# Mutating a nanobody against an XRE-family helix-turn-helix domain

The target is the XRE-family HTH domain of a DNA-binding transcriptional regulator.

Target sequence: MENKNSQSITLKAWRVNKGMSQQDVADRLGVSRPTVIKWEQEDAKNNGLVIYALAKLYDVDIDDIKA

Starting nanobody, numbered sequentially rather than by an antibody scheme: EVQLVESGGGLVQPGGSLRLSCAASGFSNFLETSIHWVRRAPGKGEELVARIIILLGTTYYADSVKGRFTISADISKNTAYLQMNSLRVEDTAVYYCARDENPFRPPSRWRLIEHWGQGTLVTVSS

Folding the sequences together gives this model.
């Protein structure tokens, strides 16, 4: 089976692409801005529900997000 | 076909507690929604009190109720709750629940929500 798509895009890049601040995302998902910052850290280990919610928020396929 | 039924309102003394329920029926996707509590007091406009995003379990509260009110949900019963503690006279209002099929709508745009219950009266009085 093929490994990860090398064209996957980071959570931060998707947020910026959608023109959203970290506070905008925090308000939408009901979390704090520091939580969004933590999700966007390069070494973050985000659970699948967080990734699913962000994919829906950014209106992108979950496979296009660099986990 | 979508229905929201509030219950749990009543008369309570200041400092008391009430728990409101919002039972949802006719929904096929309760998990991918958010539930809101909005109140309308005499002489005042409507105020968003609390929101829960069902999928994430994350919440929003108005500053006027933070630390006193808690919103929660029981997914197996398609029901949301508002636990109201340390009630004050100014909490007197009709409380409505609302269901948003756009669960990530900005909290400030709650007036766009299409599905509302009939409301339950909460009276806080000596």
């Amino acid at each position: 089976m093929e490994n990860k798509n090398s064209q996957s895009i980071t959570l931060k890049a998707w947020r910026v692409n959608k023109g959203m601040s970290q506070q905008d995302v925090a308000d939408r998902l009901g979390v704090s801005r520091p939580t969004v910052i933590k999700w966007e850290q390069e070494d973050a280990k985000n659970n699948g529900l967080v990734i699913y919610a962000l994919a829906k928020l950014y209106d992108v396929d979950i496979d296009d997000i660099k986990a | 076909e979508v229905q929201l039924v509030e219950s749990g309102g009543g008369l309570v003394q200041p400092g008391g507690s009430l728990r409101l329920s919002c039972a949802a029926s006719g929904f096929s996707n309760f998990l991918e929604t958010s539930i809101h509590w909005v109140r309308r007091a005499p002489g005042k406009g409507e105020e968003l009190v609390a929101r829960i995003i069902i999928l994430l379990g994350t919440t929003y509260y108005a500053d006027s109720v933070k630390g006193r009110f808690t919103i929660s949900a029981d997914i197996s019963k398609n029901t949301a709750y508002l636990q109201m503690n340390s009630l004050r006279v100014e909490d007197t209002a009709v409380y409505y629940c609302a269901r948003d099929e756009n669960p990530f709508r900005p909290p400030s745009r709650w007036r766009l929500i299409e599905h509302w219950g009939q409301g339950t009266l909460v009276t806080v009085s000596s």

Every structure and every effect on binding described here comes from a computer model, and none has been measured.

## 1. P106L

Does P106L make the starting nanobody a better or a worse binder?

Prediction: A better binder.

With proline at this CDR3 position, the nanobody cannot be placed reliably on the target. The mutant can, and its Leu106 rests against target Asp27 and Arg28. Leucine may cover the carbon portions of those side chains better, or losing proline may let the loop adjust. This mutant becomes the template, the best design so far, on which new mutations are made.

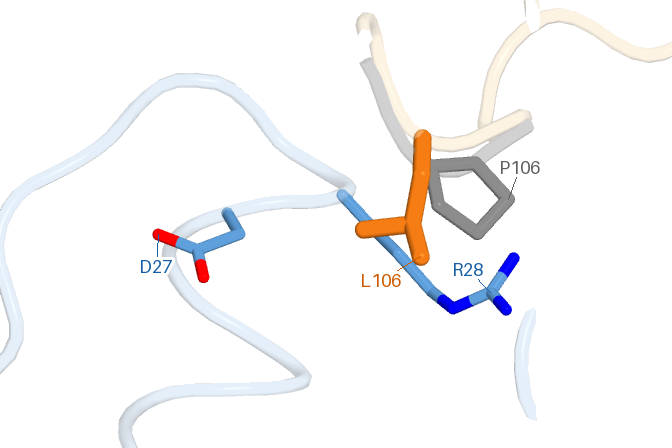
P106L beside target Asp27 and Arg28, with the old side chain gray, the new one orange and target residues blue. In every panel, a dashed line is a polar contact in that particular model; some don't hold up in repeat predictions, and the text doesn't count them.

## 2. T58L

What's the likely effect of T58L?

Prediction: Likely a large loss in binding.

In the template, CDR2 Thr58 hydrogen-bonds to the backbone of target Leu29 and lies against Gly30. With leucine, no dependable binding arrangement emerges. Its side chain has no hydroxyl for that bond and is probably too bulky to sit so near the target's main chain.

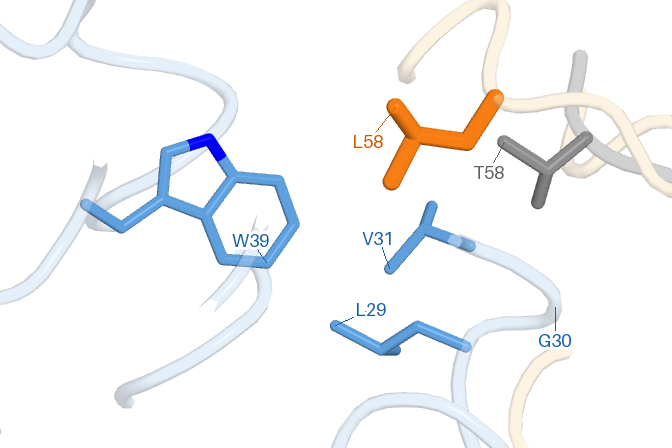
T58L with target Leu29, Gly30, Val31 and Trp39.

## 3. F104V

Is binding to the target enhanced by F104V?

Prediction: No, it is greatly diminished.

CDR3 Phe104 nestles among target Leu29, Ala53, Lys56 and Leu57, while its backbone hydrogen-bonds to Arg28. The valine mutant has no convincing placement. Valine is also hydrophobic, but presumably too short to span this largely nonpolar patch.

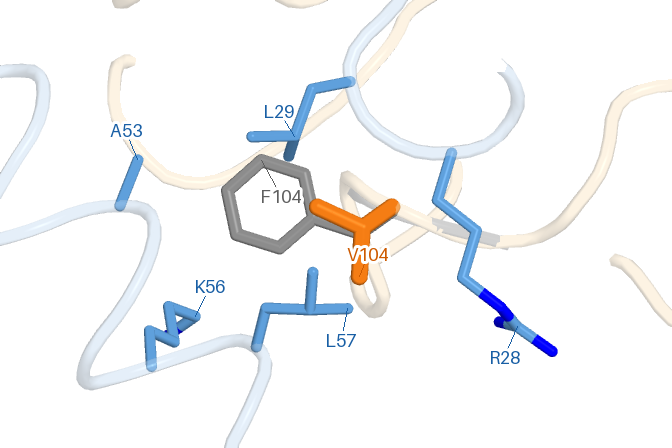
F104V laid onto the template's pose, with target Arg28, Leu29, Ala53, Lys56 and Leu57.

## 4. L31F

Is L31F bad news for binding?

Prediction: No, it's good news.

Leu31 in CDR1 makes no consistent contact with the target, whereas Phe31 reaches target Leu49. The longer aromatic side chain plausibly extends the hydrophobic interface to a surface that leucine misses. L31F joins the template.

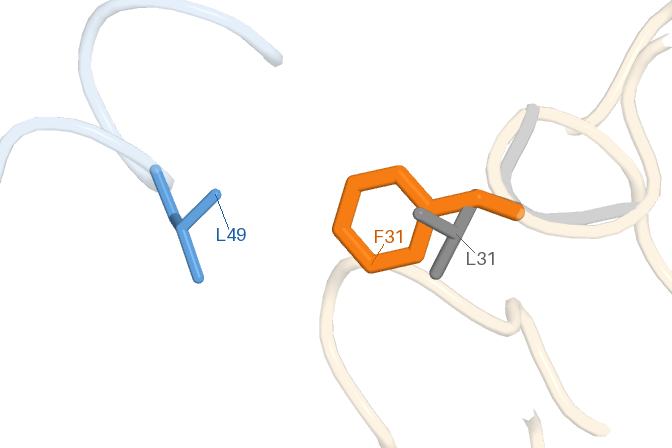
L31F with target Leu49.

## 5. R105Y

Is the R105Y mutant worse at binding than the template?

Prediction: Yes, it is far worse.

CDR3 Arg105 only grazes target Arg28, yet the mutant cannot be positioned with confidence. So light a contact does not explain so large a loss. Arginine may help shape the loop between the binder's Phe104 and Leu106.

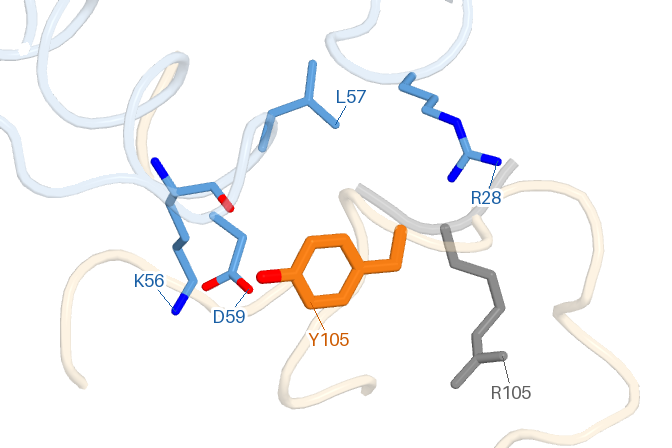
R105Y laid onto the template's pose, with target Arg28, Lys56, Leu57 and Asp59.

## 6. I53T

Claim: the I53T mutant is a better binder than the template. Agree or disagree?

Prediction: Disagree; it is expected to bind far worse.

CDR2 Ile53 presses against target Leu29, and with threonine the model settles on no reliable complex. Threonine keeps the branched shape but is smaller and more polar, probably a poor partner for a leucine side chain.

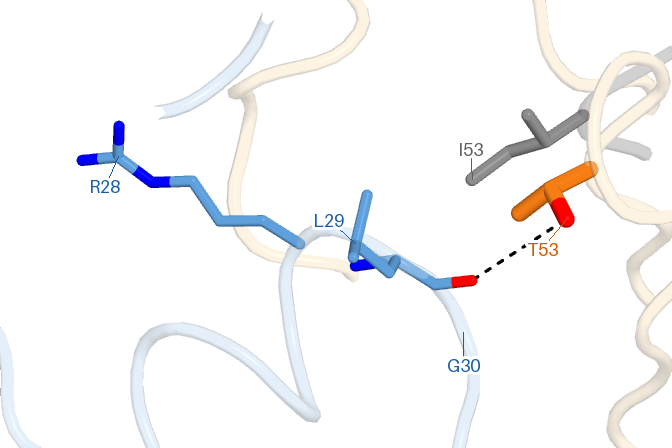
I53T with target Arg28, Leu29 and Gly30.

## 7. F104W

Would you say F104W makes a better or a worse binder?

Prediction: A worse binder.

Trp104 keeps phenylalanine's backbone hydrogen bond to target Arg28 and its packing against Leu29, Ala53, Lys56 and Leu57. Elsewhere, binder Leu55 gains contact with target Ala53, while binder Phe31 loses its packing against target Leu49. The larger ring seems to fit only by shifting the nanobody, which may be the cost.

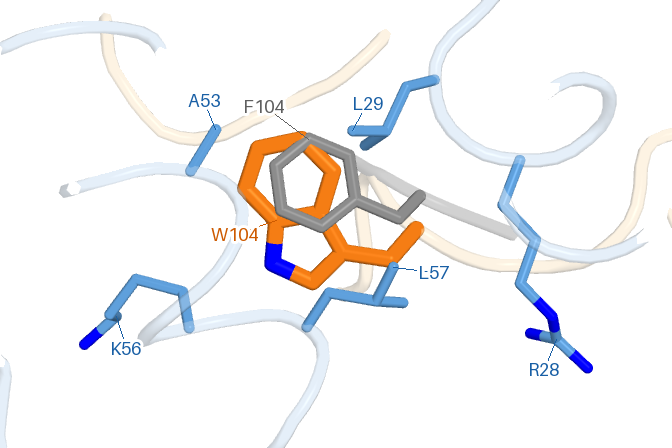
F104W with target Arg28, Leu29, Ala53, Lys56 and Leu57.

## 8. P103Q

What is P103Q likely to do?

Prediction: Likely a gain in binding.

CDR3 Pro103 brushes target Arg28 and Lys56, and Gln103 brushes only Lys56. The new contacts appear in CDR2, where Leu55 meets target Ala53 and Leu56 meets target Leu49. The benefit therefore looks indirect: removing proline's backbone constraint may let the nanobody seat more snugly. P103Q is carried forward.

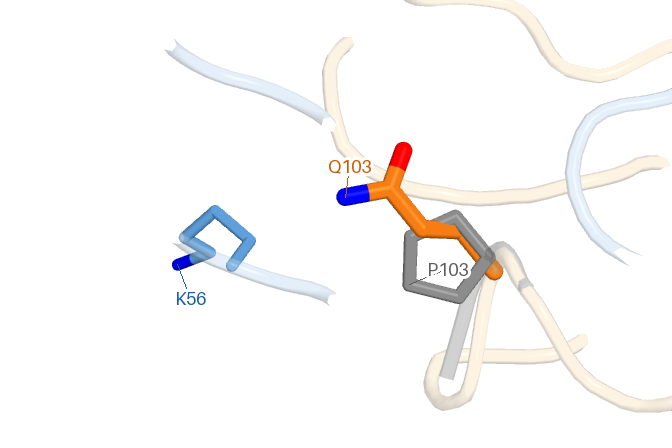
P103Q with target Lys56.

## 9. L56F

Does L56F enhance binding to the target?

Prediction: No, binding is sharply diminished.

CDR2 Leu56 bridges target Leu29, Leu49 and Ala53, but Phe56 keeps only the last two. Binder Leu55 also trades target Ala53 for Leu49, and binder Thr58 loses its packing against target Val31. A rigid, flat ring apparently fits this spot poorly and displaces its neighbours.

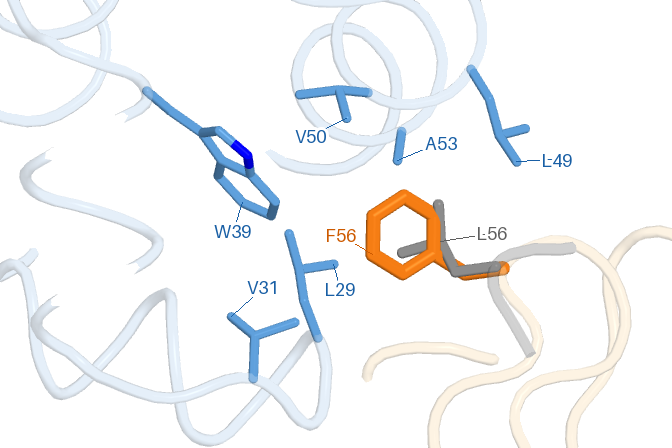
L56F with target Leu29, Val31, Trp39, Leu49, Val50 and Ala53.

## 10. P107V and R109E

Are P107V and R109E, made together, bad news for binding?

Prediction: No, they're good news.

In CDR3, Pro107 lightly touches target Asp27, while Arg109 has no lasting target contact. Neither replacement engages the target steadily, but binder Phe104 now also packs against target Arg28. A change in loop shape or charge could be responsible, and neither mutation can be credited alone. Both enter the template.

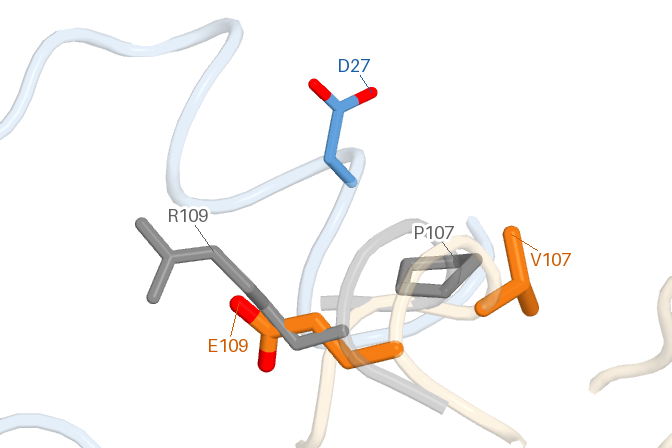
P107V and R109E with target Asp27.

## 11. T59V

Does the T59V mutant bind worse than the template?

Prediction: No, it is about equivalent.

At this CDR2 position, threonine and valine alike just skim target Gly30. Swapping a hydroxyl for a methyl preserves the shape, and the hydroxyl appears to contribute little here. The template keeps Thr59.

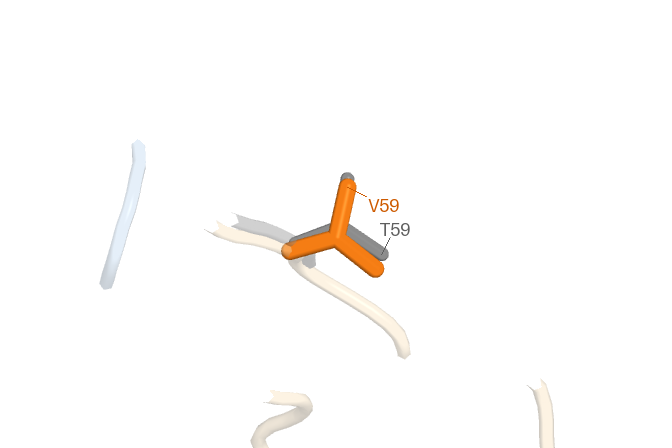
T59V, with no target residue close enough to be drawn.

## 12. R105Y on the current template

Claim: with P103Q, P107V and R109E now in place, R105Y gives a better binder. Agree or disagree?

Prediction: Disagree; it is expected to bind far worse.

This time the mutant can be placed, and Tyr105 touches target Arg28 as faintly as arginine does. Binder Glu109 gains a salt bridge to that same Arg28, but binder Leu56 and Phe104 lose their packing against target Leu49 and Ala53, respectively. Losses in two backgrounds suggest that Arg105 supports the interface indirectly.

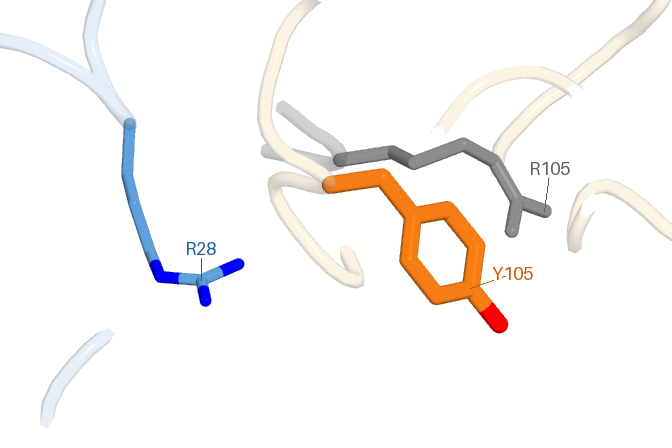
R105Y with target Arg28.

## 13. F104D

Does F104D turn the template into a better or a worse binder?

Prediction: A much worse binder.

The template's Phe104 lies against target Arg28, Leu29, Ala53, Lys56 and Leu57, and with aspartate no trustworthy complex forms in the model. The nearby arginine and lysine might seem to invite an acid. However, a short, charged side chain probably leaves the nonpolar patch uncovered and is costly to bury.

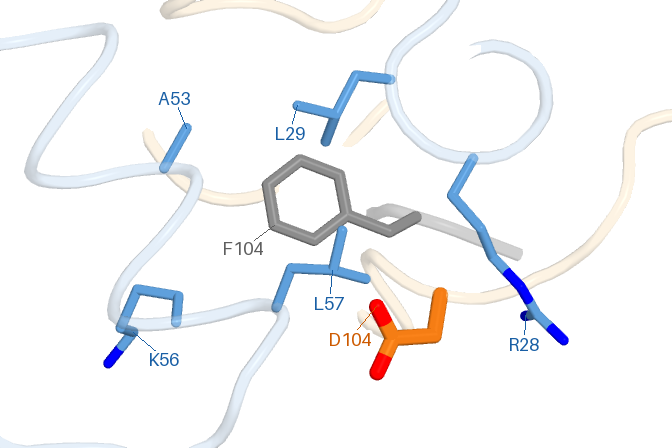
F104D laid onto the template's pose, with target Arg28, Leu29, Ala53, Lys56 and Leu57.

## 14. E32Q and L55T

What's the likely effect of combining E32Q with L55T?

Prediction: Likely a large loss in binding.

CDR1 Glu32 hydrogen-bonds to and packs against target Tyr52, and forms a salt bridge with Lys56. Neutral Gln32 keeps the tyrosine contacts but loses the bridge. In CDR2, Leu55 covers target Tyr52 and Ala53, whereas Thr55 scarcely reaches Leu49 and Tyr52. The lost charge pair, the lost packing or both could be to blame.

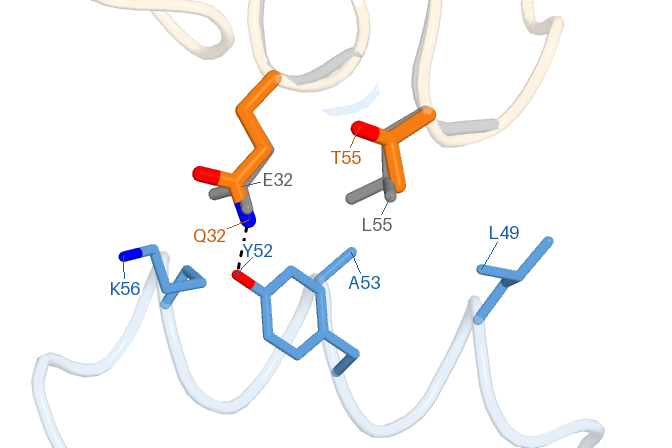
E32Q and L55T with target Leu49, Tyr52, Ala53 and Lys56.

## 15. F104Y

Is binding enhanced in the F104Y mutant?

Prediction: No, it is greatly diminished.

Binder Tyr104 retains all of phenylalanine's contacts and adds a hydrogen bond to the backbone of target Ala53, so the contacts do not account for the result. One possibility is that fitting the hydroxyl in and stripping away its water costs more than the bond repays.

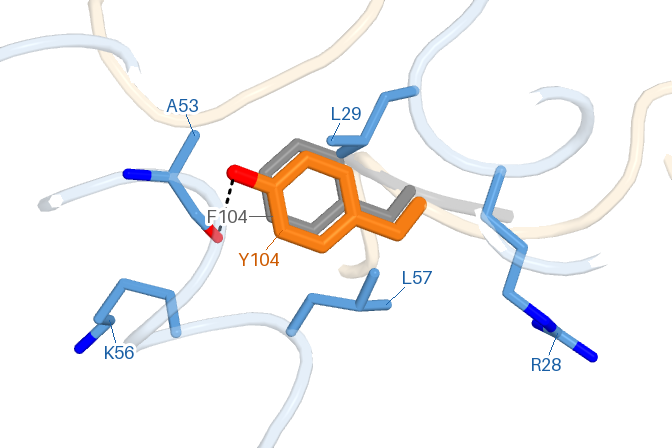
F104Y with target Arg28, Leu29, Ala53, Lys56 and Leu57.

## 16. T58W

Would T58W be bad news for binding?

Prediction: Yes, very bad news.

Binder Thr58 still hydrogen-bonds to the backbone of target Leu29 and sits against Gly30, while the tryptophan mutant finds no reliable placement. As with leucine, a larger side chain replaces the hydroxyl, so crowding and the missing bond are both plausible causes.

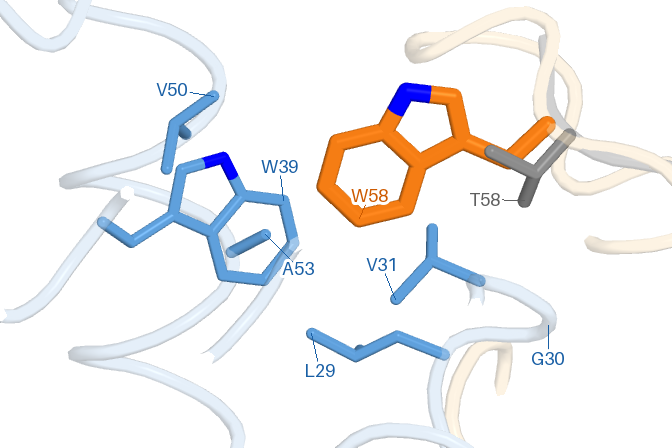
T58W with target Leu29, Gly30, Val31, Trp39, Val50 and Ala53.

## 17. F31L and R51M

Is the mutant carrying F31L and R51M a worse binder than the template?

Prediction: Yes, it is far worse.

In this template, CDR1 Phe31 only brushes target Leu49, and CDR2 Arg51 makes glancing contact with target Asp27, Arg28 and Gly30. Even so, the double mutant's position on the target becomes uncertain. Undoing the earlier L31F gain may contribute, but R51M is not tested alone, so its share is unknown.

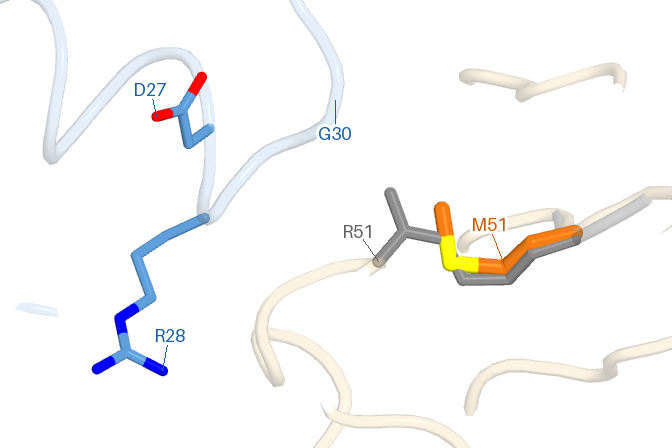
R51M with target Asp27, Arg28 and Gly30.

## 18. L106Q

Claim: L106Q improves on the template. Agree or disagree?

Prediction: Disagree; modelled binding is far worse.

Binder Leu106 lies across target Asp27 and Arg28, while Gln106 keeps only Arg28. Binder Phe104 also stops packing against that arginine, although binder Arg51 gains a hydrogen bond to the backbone of target Asp27. The new bond apparently cannot make up for leucine's nonpolar coverage.

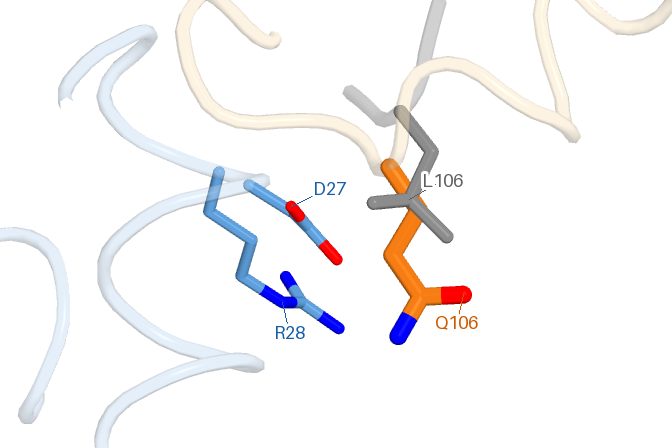
L106Q with target Asp27 and Arg28.

## 19. L106P

Does L106P, which restores the starting residue, give a better or a worse binder?

Prediction: A much worse binder.

Like glutamine, Pro106 keeps leucine's packing against target Arg28 but not Asp27, and binder Phe104 again loses its packing against target Arg28. Because flexible glutamine also fares badly, leucine's advantage probably lies in its shape and hydrophobicity as well as any backbone freedom.

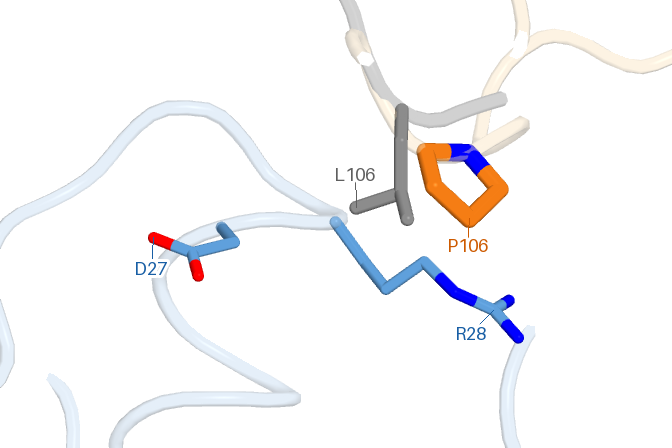
L106P with target Asp27 and Arg28.

## The best design and what the target favors

The best design is the mutant from trial 10, carrying L31F, P103Q, P106L, P107V and R109E. It is predicted to bind far better than the starting nanobody, with moderate confidence in the modelled interface.

Final sequence: EVQLVESGGGLVQPGGSLRLSCAASGFSNFFETSIHWVRRAPGKGEELVARIIILLGTTYYADSVKGRFTISADISKNTAYLQMNSLRVEDTAVYYCARDENQFRLVSEWRLIEHWGQGTLVTVSS

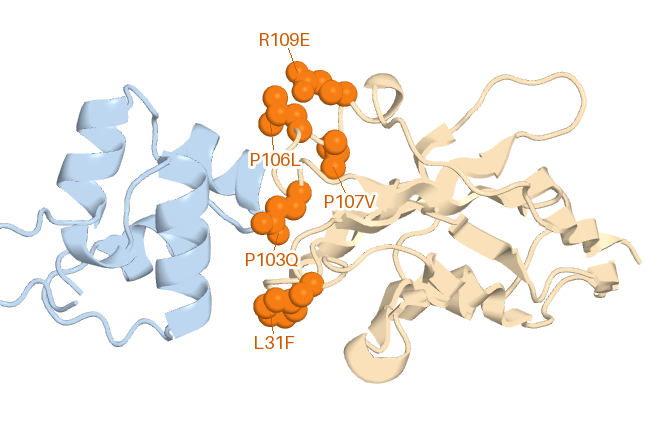
The whole final complex, with the target pale blue, the binder pale orange and side chains that differ from the start as orange spheres.

The predictions favor closely fitted hydrophobic side chains over the target's helical surface. In CDR3, that means Phe104 on the patch around target Leu29, Ala53 and Leu57, and Leu106 across target Asp27 and Arg28. In CDR2, it means Ile53 against target Leu29 and Leu56 across target Leu29, Leu49 and Ala53, with small, polar Thr58 bonding to the target backbone.

Binder Glu32, paired with target Lys56, and binder Leu55, against target Tyr52 and Ala53, also look worth keeping, though they are tested only together. Around this core, the predictions favor binder Phe31, Gln103, Arg105 and the Val107–Glu109 combination, despite their limited direct contact. Position 59 accepts threonine or valine.

The changes to avoid, by these predictions, are added bulk at binder positions 56 and 58, polar replacements at 53 and 106, proline at 106 and tyrosine at 105. At 104, the smaller, charged and larger aromatic replacements tried all fall short of phenylalanine.